Antibody Fv design against a polymerase nucleotidyl transferase domain

The target was a polymerase nucleotidyl transferase domain-containing protein from the Microgenomates group.

Target sequence (residues cited without a prefix): MTKQLKQEIDLVVSQLVANYKPEKVILFGSAARGDATEESDLDFLVIKAGVEQLQSHERYYQVSKIISHRVATDVLVYTPQEIKKRLYLEDPFIRQIWEEGMVVYGA

Starting Fv (heavy chain H: and light chain L:, each numbered sequentially): VH: DVQLQESGPGLVKPSQSLSLTCSVTGYSISKPGFWNWIRQFPGNKLEWMGYIVNKMLRYYNPSLKNRVSITRDTSKNQFFLKLNSVTAEDTARYYCTRPSHKHDYWGQGTLVTVSA VL: DIVMTQSQKFMSTSVGDRVSITCKASQNIDDDLAWYQQKPGQSPKLLIYSAKKRATGVPDRFTGSGSGTDFTLTINNMKSEDLADYFCQQYYGLSDTFGAGTKLELK

The two are predicted to dock like this:
């Protein structure tokens, strides 16, 4: 992982932690696999309680306001209960994130 | 194909810690899945104690907070229960389980008695 | 915590009968309800998930119904091997909780 990529990850995470206050942030995709180039997008899964009444695009809009200064990244926002249910139902996309992902914030 | 088997001491003294092992065959615990501990008291009441999915997600029954921890050793394909500060009220049959939406795997359960 | 109530602890029945076992949740749990069967000396066995869907290998005489707070397990054409304890369980919240169980007995 290059210094530049790590700095971008740390910036996004610090902005989310300060301004969105998620329970957990997971990096996935090429950056988490070690395949990232300087042109690669960053992919984050954000676990945030209390947003179940919002649709996915509304959650993304909230986050995009927080991180729009630095990097166009893909951000997915799920509640803890939604993650539990998708893992329970063996959702292939969520399973792949759990296999390859890297926790960058939260326990 | 998938089999779970509990092991550990059948007798534990009050105030000590209860430690149990679940040995899993036929499926890798490093793959995503819920790896639970559930206990059944005298009188048949069932209590979910907690789960570990993999290194990324754990959750414990709030009623057991601070006393319970669940860990794993992927090289041995095992996961573990630790319950601290036990009393006679912790006497139960302890099961390890792997639930999912179509399939449900339970060990046979192991009886743990807490007695002086 | 979400409390699951099975109001009948015991039910007397006969082979060939239709038996209905009820379970009530203290709050809406959508369809995130399972039914378990436990025979003496055995581990619980999953019968129904998602309130209405039969688990693998479960005979079609077992049916689940309900959503929200009120749920029913129905056994059509009761057989002697169906004499067991039956538990409902919710997995809507982060904590799983079980009903106290209903034991089926012969008249």
């Amino acid at each position: 992982m290059t210094k530049q990529l790590k700095q971008e990850i740390d910036l996004v995470v610090s902005q989310l932690v300060a301004n969105y206050k998620p329970e957990k942030v997971i990096l996935f995709g090429s950056a988490a696999r070690g395949d990232a180039t300087e042109e690669s997008d960053l992919d984050f899964l954000v676990i945030k309680a209390g947003v179940e009444q919002l649709q996915s695009h509304e959650r993304y809009y909230q986050v995009s306001k927080i991180i729009s200064h630095r990097v166009a990244t893909d951000v997915l926002v799920y509640t803890p209960q939604e993650i539990k249910k998708r893992l329970y139902l063996e959702d292939p996309f969520i399973r792949q994130i759990w296999e390859e992902g890297m926790v960058v914030y939260g326990a | 194909d998938v089999q779970l088997q509990e092991s550990g001491p059948g007798l534990v003294k009050p105030s000590q810690s209860l430690s149990l092992t679940c040995s899993v065959t036929g499926y890798s615990i490093s793959k995503p899945g819920f790896w639970n501990w559930i206990r059944q008291f005298p009188g048949n009441k069932l209590e979910w104690m907690g789960y570990i999915v993999n290194k990324m997600l754990r959750y414990y029954n709030p009623s057991l907070k601070n006393r319970v921890s669940i860990t794993r050793d992927t090289s041995k394909n095992q996961f573990f229960l630790k319950l601290n500060s036990v009393t006679a009220e912790d006497t139960a049959r302890y099961y390890c389980t792997r639930p999912s939406h179509k399939h449900d795997y339970w060990g046979q359960g192991t009886l743990v008695t807490v007695s002086a | 915590d979400i409390v699951m109530t099975q109001s009948q602890k015991f039910m007397s029945t006969s082979v060939g009968d239709r038996v209905s076992i009820t379970c009530k949740a203290s709050q809406n749990i959508d369809d995130d309800l399972a039914w378990y069967q436990q025979k003496p000396g055995q581990s619980p066995k999953l019968l129904i998930y998602s309130a209405k869907k039969r688990a693998t290998g479960v005979p079609d005489r077992f049916t689940g119904s309900g959503s929200g707070t009120d749920f029913t397990l129905t056994i059509n054409n009761m057989k002697s091997e169906d004499l067991a304890d039956y538990f409902c369980q919710q997995y809507y919240g982060l904590s799983d909780t079980f009903g106290a169980g209903t034991k089926l007995e012969l008249k």

All structures and outcomes described here were computed, and none was measured in an experiment.

Trial 1. H:H101E was predicted to be damaging. In the parent sequence, this CDR-H3 histidine lay against Y88, L89 and E90, where a target helix runs into a loop. The glutamate variant could not be placed reliably on the target, so its contacts gave no explanation, and the edit was dropped.

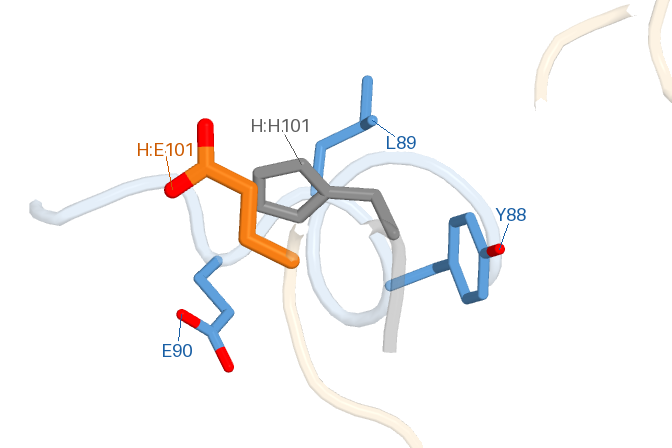
H:H101E laid onto the earlier design's pose beside Y88, L89 and E90, with the old side chain gray, the new one orange and target residues blue. Throughout, dashed lines are the polar contacts of just the one model drawn; some don't hold up in repeat predictions, and the text doesn't count them.

Trial 2. Predicted affinity fell with H:Y51V. The CDR-H2 tyrosine had rested against K84, and the valine variant had no dependable binding mode. Valine may have been too short to reach the lysine. The tyrosine stayed.

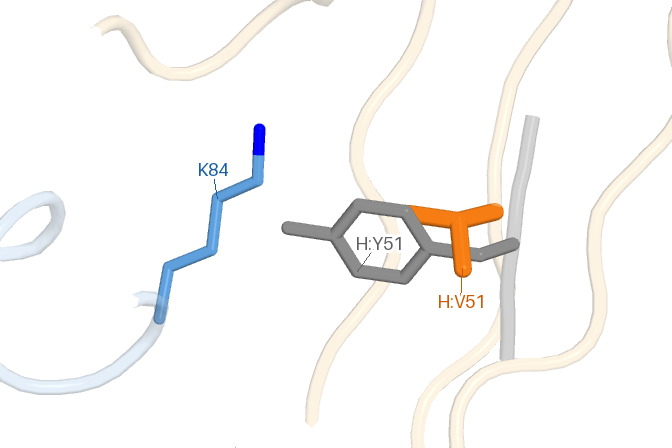
H:Y51V with target residue K84.

Trial 3. H:H101M was expected to hurt and was discarded. Methionine offered a flexible, nonpolar chain in place of the ring that touched Y88, L89 and E90. Although such a chain can suit tyrosine and leucine neighbours, no trustworthy complex emerged.

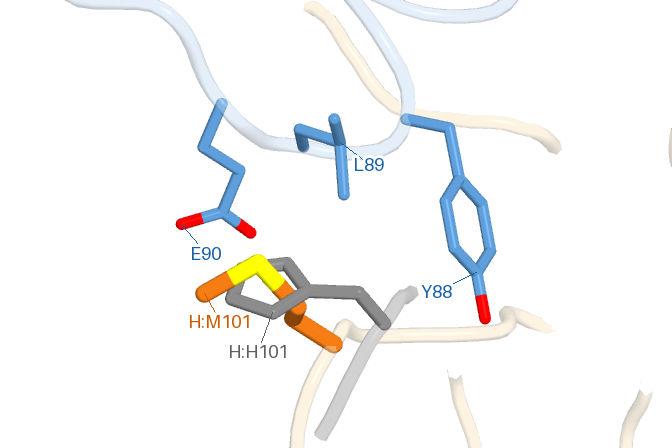
H:H101M with Y88, L89 and E90.

Trial 4. For L:L94F, the predicted effect was negative. The CDR-L3 leucine had fitted against P80 and Q81 on a target helix, whereas the variant's placement was uncertain. A rigid phenyl ring may have been too bulky there, and leucine was retained.

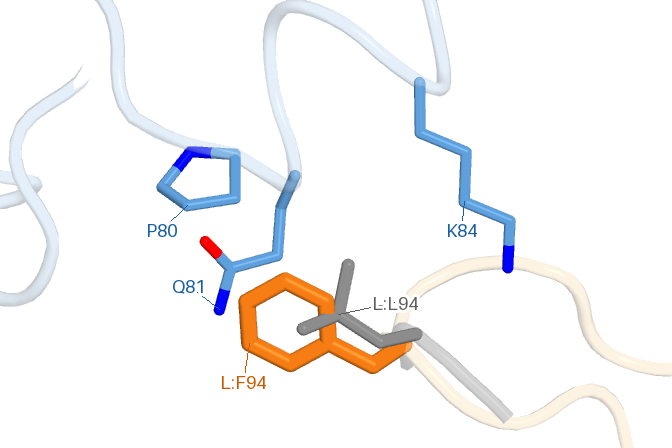
L:L94F with P80, Q81 and K84.

Trial 5. H:H101L lowered predicted affinity and was not kept. Like methionine, leucine left no convincing pose to compare with the histidine's contacts at Y88, L89 and E90. Together, these results suggested that hydrophobicity alone did not satisfy this partly polar site.

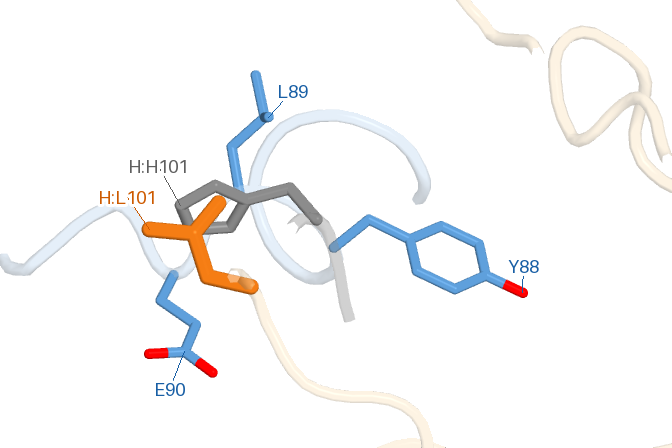
H:H101L with Y88, L89 and E90.

Trial 6. H:P32R was predicted to be damaging. The CDR-H1 proline had nestled against R95, W98 and E99 on another target helix, and the arginine variant did not dock reliably. Plausibly the edit loosened a loop that proline had stiffened, or brought a long cation too near R95. Proline remained.

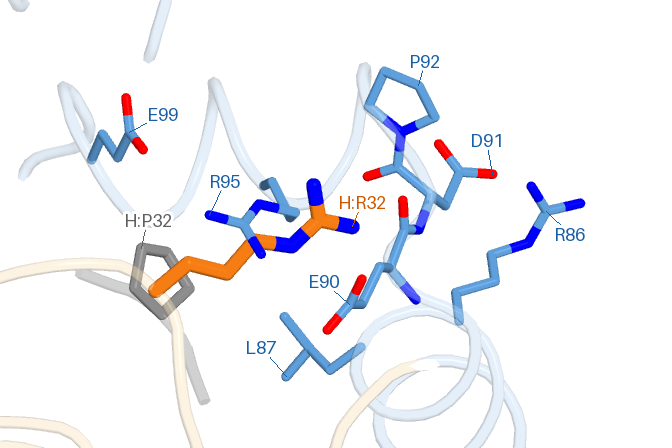
H:P32R laid onto the earlier design's pose, with nearby target residues including E90, R95 and E99.

Trial 7. The predicted effect of H:R98A was negative, so the arginine stayed. This CDR-H3 residue formed a salt bridge with E90 while sitting close to the like charge of R95. Alanine could do neither, and its complex was poorly defined. The attraction to E90 probably outweighed the repulsion.

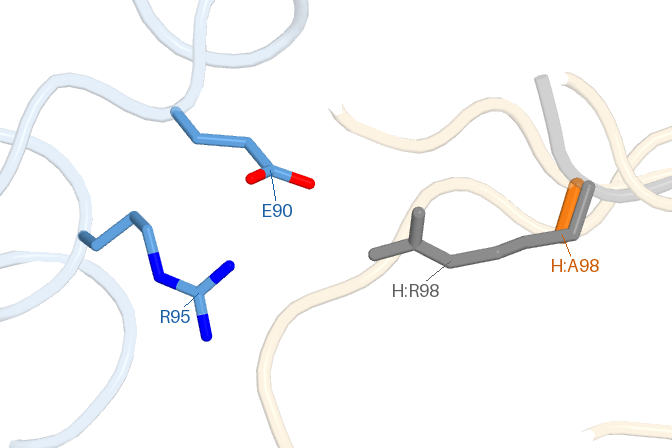
H:R98A laid onto the earlier design's pose, with E90 and R95.

Trial 8. L:D96T was expected to hurt. The CDR-L3 aspartate had made a salt bridge with K84, and no secure pose was found with threonine. A neutral hydroxyl was likely a poor substitute for a carboxylate facing lysine. The edit was set aside.

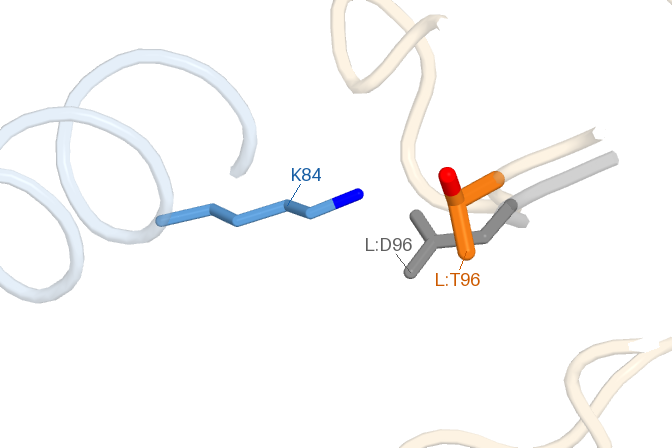
L:D96T with K84.

Trial 9. Predicted affinity dropped with L:L94Y, and the parent sequence stood. As with phenylalanine, replacing the leucine that touched P80 and Q81 left the binding mode unresolved. The added hydroxyl brought no rescue, consistent with a site ill suited to aromatic rings.

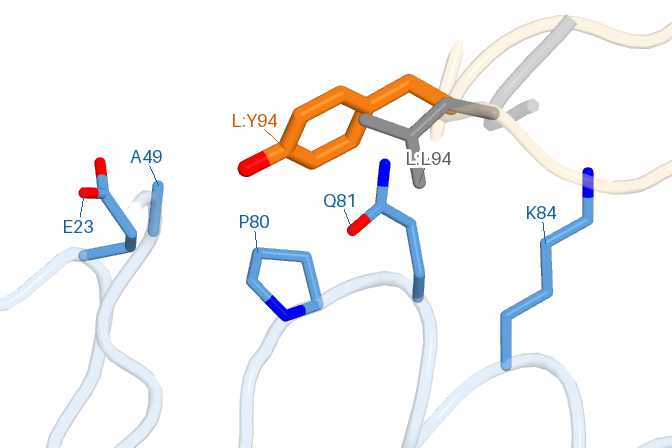
L:L94Y with E23, A49, P80, Q81 and K84.

Trial 10. L:Y91E was predicted to be tolerated, with essentially no change. The CDR-L3 tyrosine had packed against Y88 and hydrogen-bonded to K84 through its backbone. Glutamate preserved both interactions and added a hydrogen bond to Y88, while H:M56 gained contact with G101. The ring therefore seemed dispensable, but the edit offered no advantage and was not carried forward.

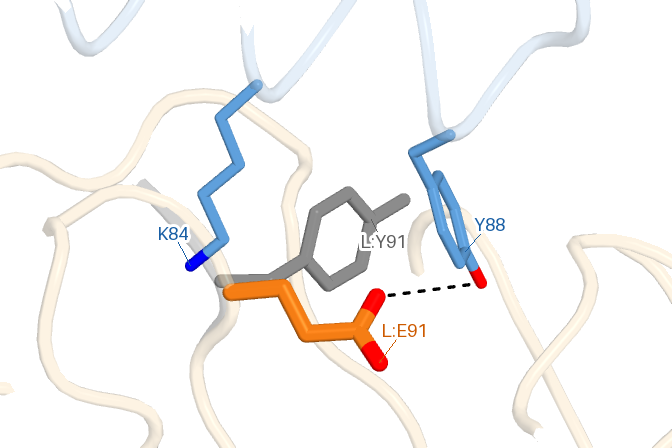
L:Y91E with K84 and Y88.

Trial 11. H:L57D was predicted to be advantageous and entered the parent sequence. The CDR-H2 leucine had only grazed I83, L87 and W98, and aspartate was likewise in marginal contact, now with K24 and W98. Elsewhere, H:K31 gained a salt bridge to E99. The local contacts explained little, though trading a poorly buried hydrophobe for an acid near a lysine may have helped.

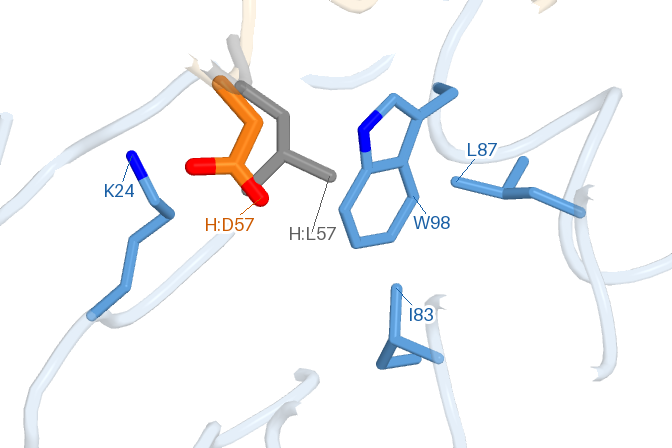
H:L57D with K24, I83, L87 and W98.

Trial 12. Predicted affinity rose with H:M56W, which was kept. The CDR-H2 methionine had lain across I26, W98 and V103, with a backbone hydrogen bond to K24. Tryptophan gave up that bond but packed against all of these residues, K24 included. Its broad indole probably covered this largely nonpolar patch of strands and helix more fully. Next door, H:D57 now packed against W98 and hydrogen-bonded to it. H:S100 made a backbone hydrogen bond to Y88, and H:P32 lost its packing against R95.

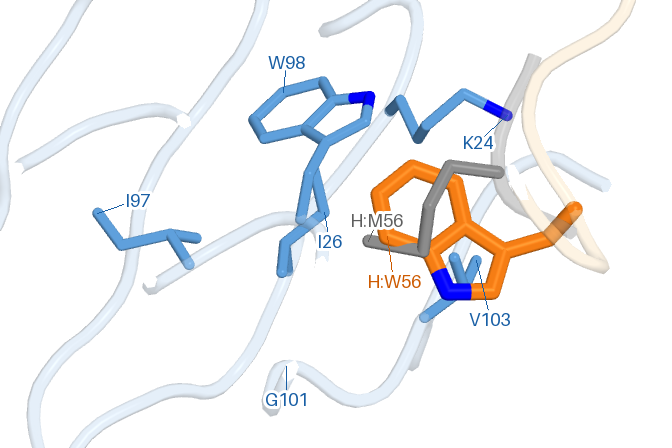
H:M56W with K24, I26, I97, W98, G101 and V103.

Trial 13. H:D57L was predicted to be severely damaging and was rejected. Restoring leucine removed the carboxylate that had bonded to W98, and the complex could no longer be modelled with confidence. Aspartate had thus been favored beside both methionine and tryptophan at H:56. The size of the loss suggested that its hydrogen bond had become important alongside H:W56.

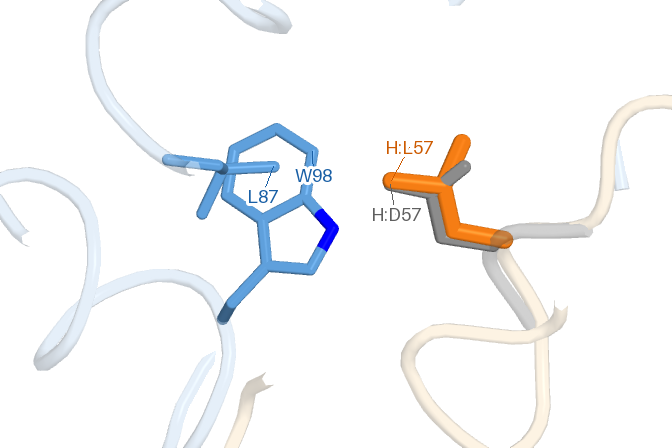
H:D57L with L87 and W98.

Trial 14. H:H101E, now made in a parent sequence carrying H:M56W + H:L57D, was expected to help and was adopted. Glutamate kept the histidine's main-chain hydrogen bond with Y88 and its packing against Y88 and L89, but no longer touched E90. In CDR-H2, H:V53 gained contact with L87 and H:N54 with W98. These shifts did not clearly account for the gain. Since the same edit had been unfavorable in trial 1, its benefit apparently depended on the remodelled CDR-H2, perhaps because that loop now anchored the complex more firmly.

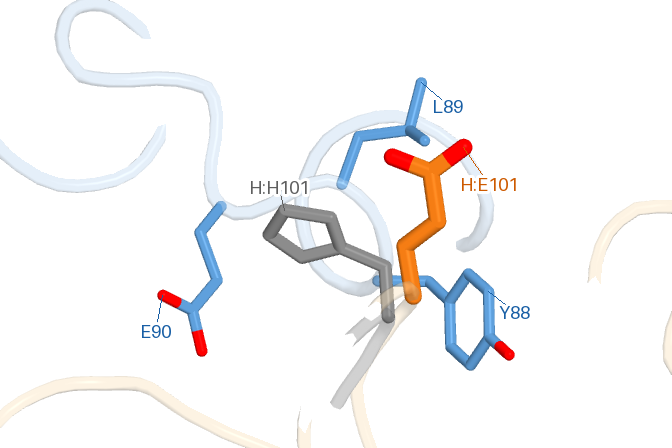
H:H101E with Y88, L89 and E90.

Trial 15. The predicted effect of H:P99T was positive, and the edit was kept. Proline and threonine at this CDR-H3 position both merely brushed Y88. L:L94 began packing against K84 but lost a backbone hydrogen bond to it. The contact of H:V53 with L87 and the backbone bond from H:S100 to Y88 also disappeared. The contacts did not explain the improvement, although removing proline's constraint may have let the loop settle differently.

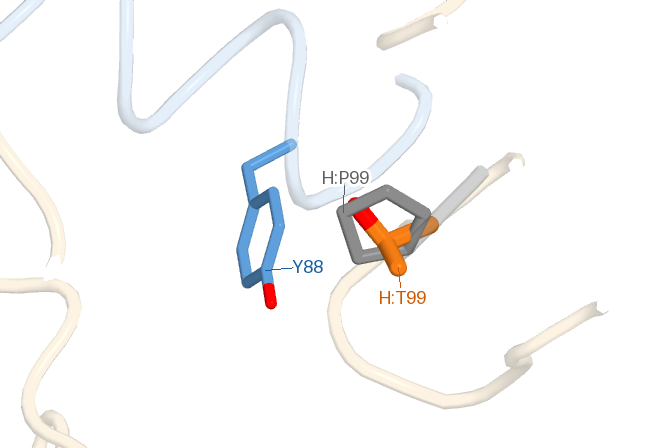
H:P99T with Y88.

The best design carried H:M56W + H:L57D + H:P99T + H:H101E and an unchanged light chain. Its predicted binding was far better than that of the starting Fv, and its interface was modelled with confidence.

Final sequence: VH: DVQLQESGPGLVKPSQSLSLTCSVTGYSISKPGFWNWIRQFPGNKLEWMGYIVNKWDRYYNPSLKNRVSITRDTSKNQFFLKLNSVTAEDTARYYCTRTSEKHDYWGQGTLVTVSA VL: DIVMTQSQKFMSTSVGDRVSITCKASQNIDDDLAWYQQKPGQSPKLLIYSAKKRATGVPDRFTGSGSGTDFTLTINNMKSEDLADYFCQQYYGLSDTFGAGTKLELK

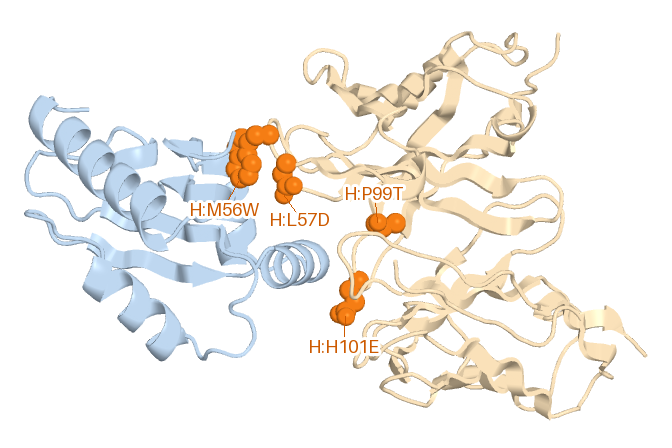
The whole final complex, with the target pale blue, the binder pale orange and the side chains that differ from the start as orange spheres.

Against this target, the predictions favored a broad aromatic at H:56 over K24, I26, W98 and V103, with aspartate at H:57 hydrogen-bonding to W98. H:P32, H:V53 and H:N54 also packed against W98. The helical face bearing K84, L87 and Y88 was covered by H:F34, while glutamate at H:101 and either tyrosine or glutamate at L:91 met Y88. Leucine was preferred at L:94, against P80 and Q81, and threonine over proline at H:99. Complementary charges completed the final interface: H:K31 with E99, H:R98 with E90, L:D32 with K85 and L:D96 with K84.

The predictions argued against leucine at H:57, aromatic rings at L:94, arginine at H:32, valine in place of H:Y51, and neutralizing H:R98 or L:D96. At H:101, methionine and leucine were disfavored in the starting Fv, and glutamate was favored only once H:W56 and H:D57 were in place.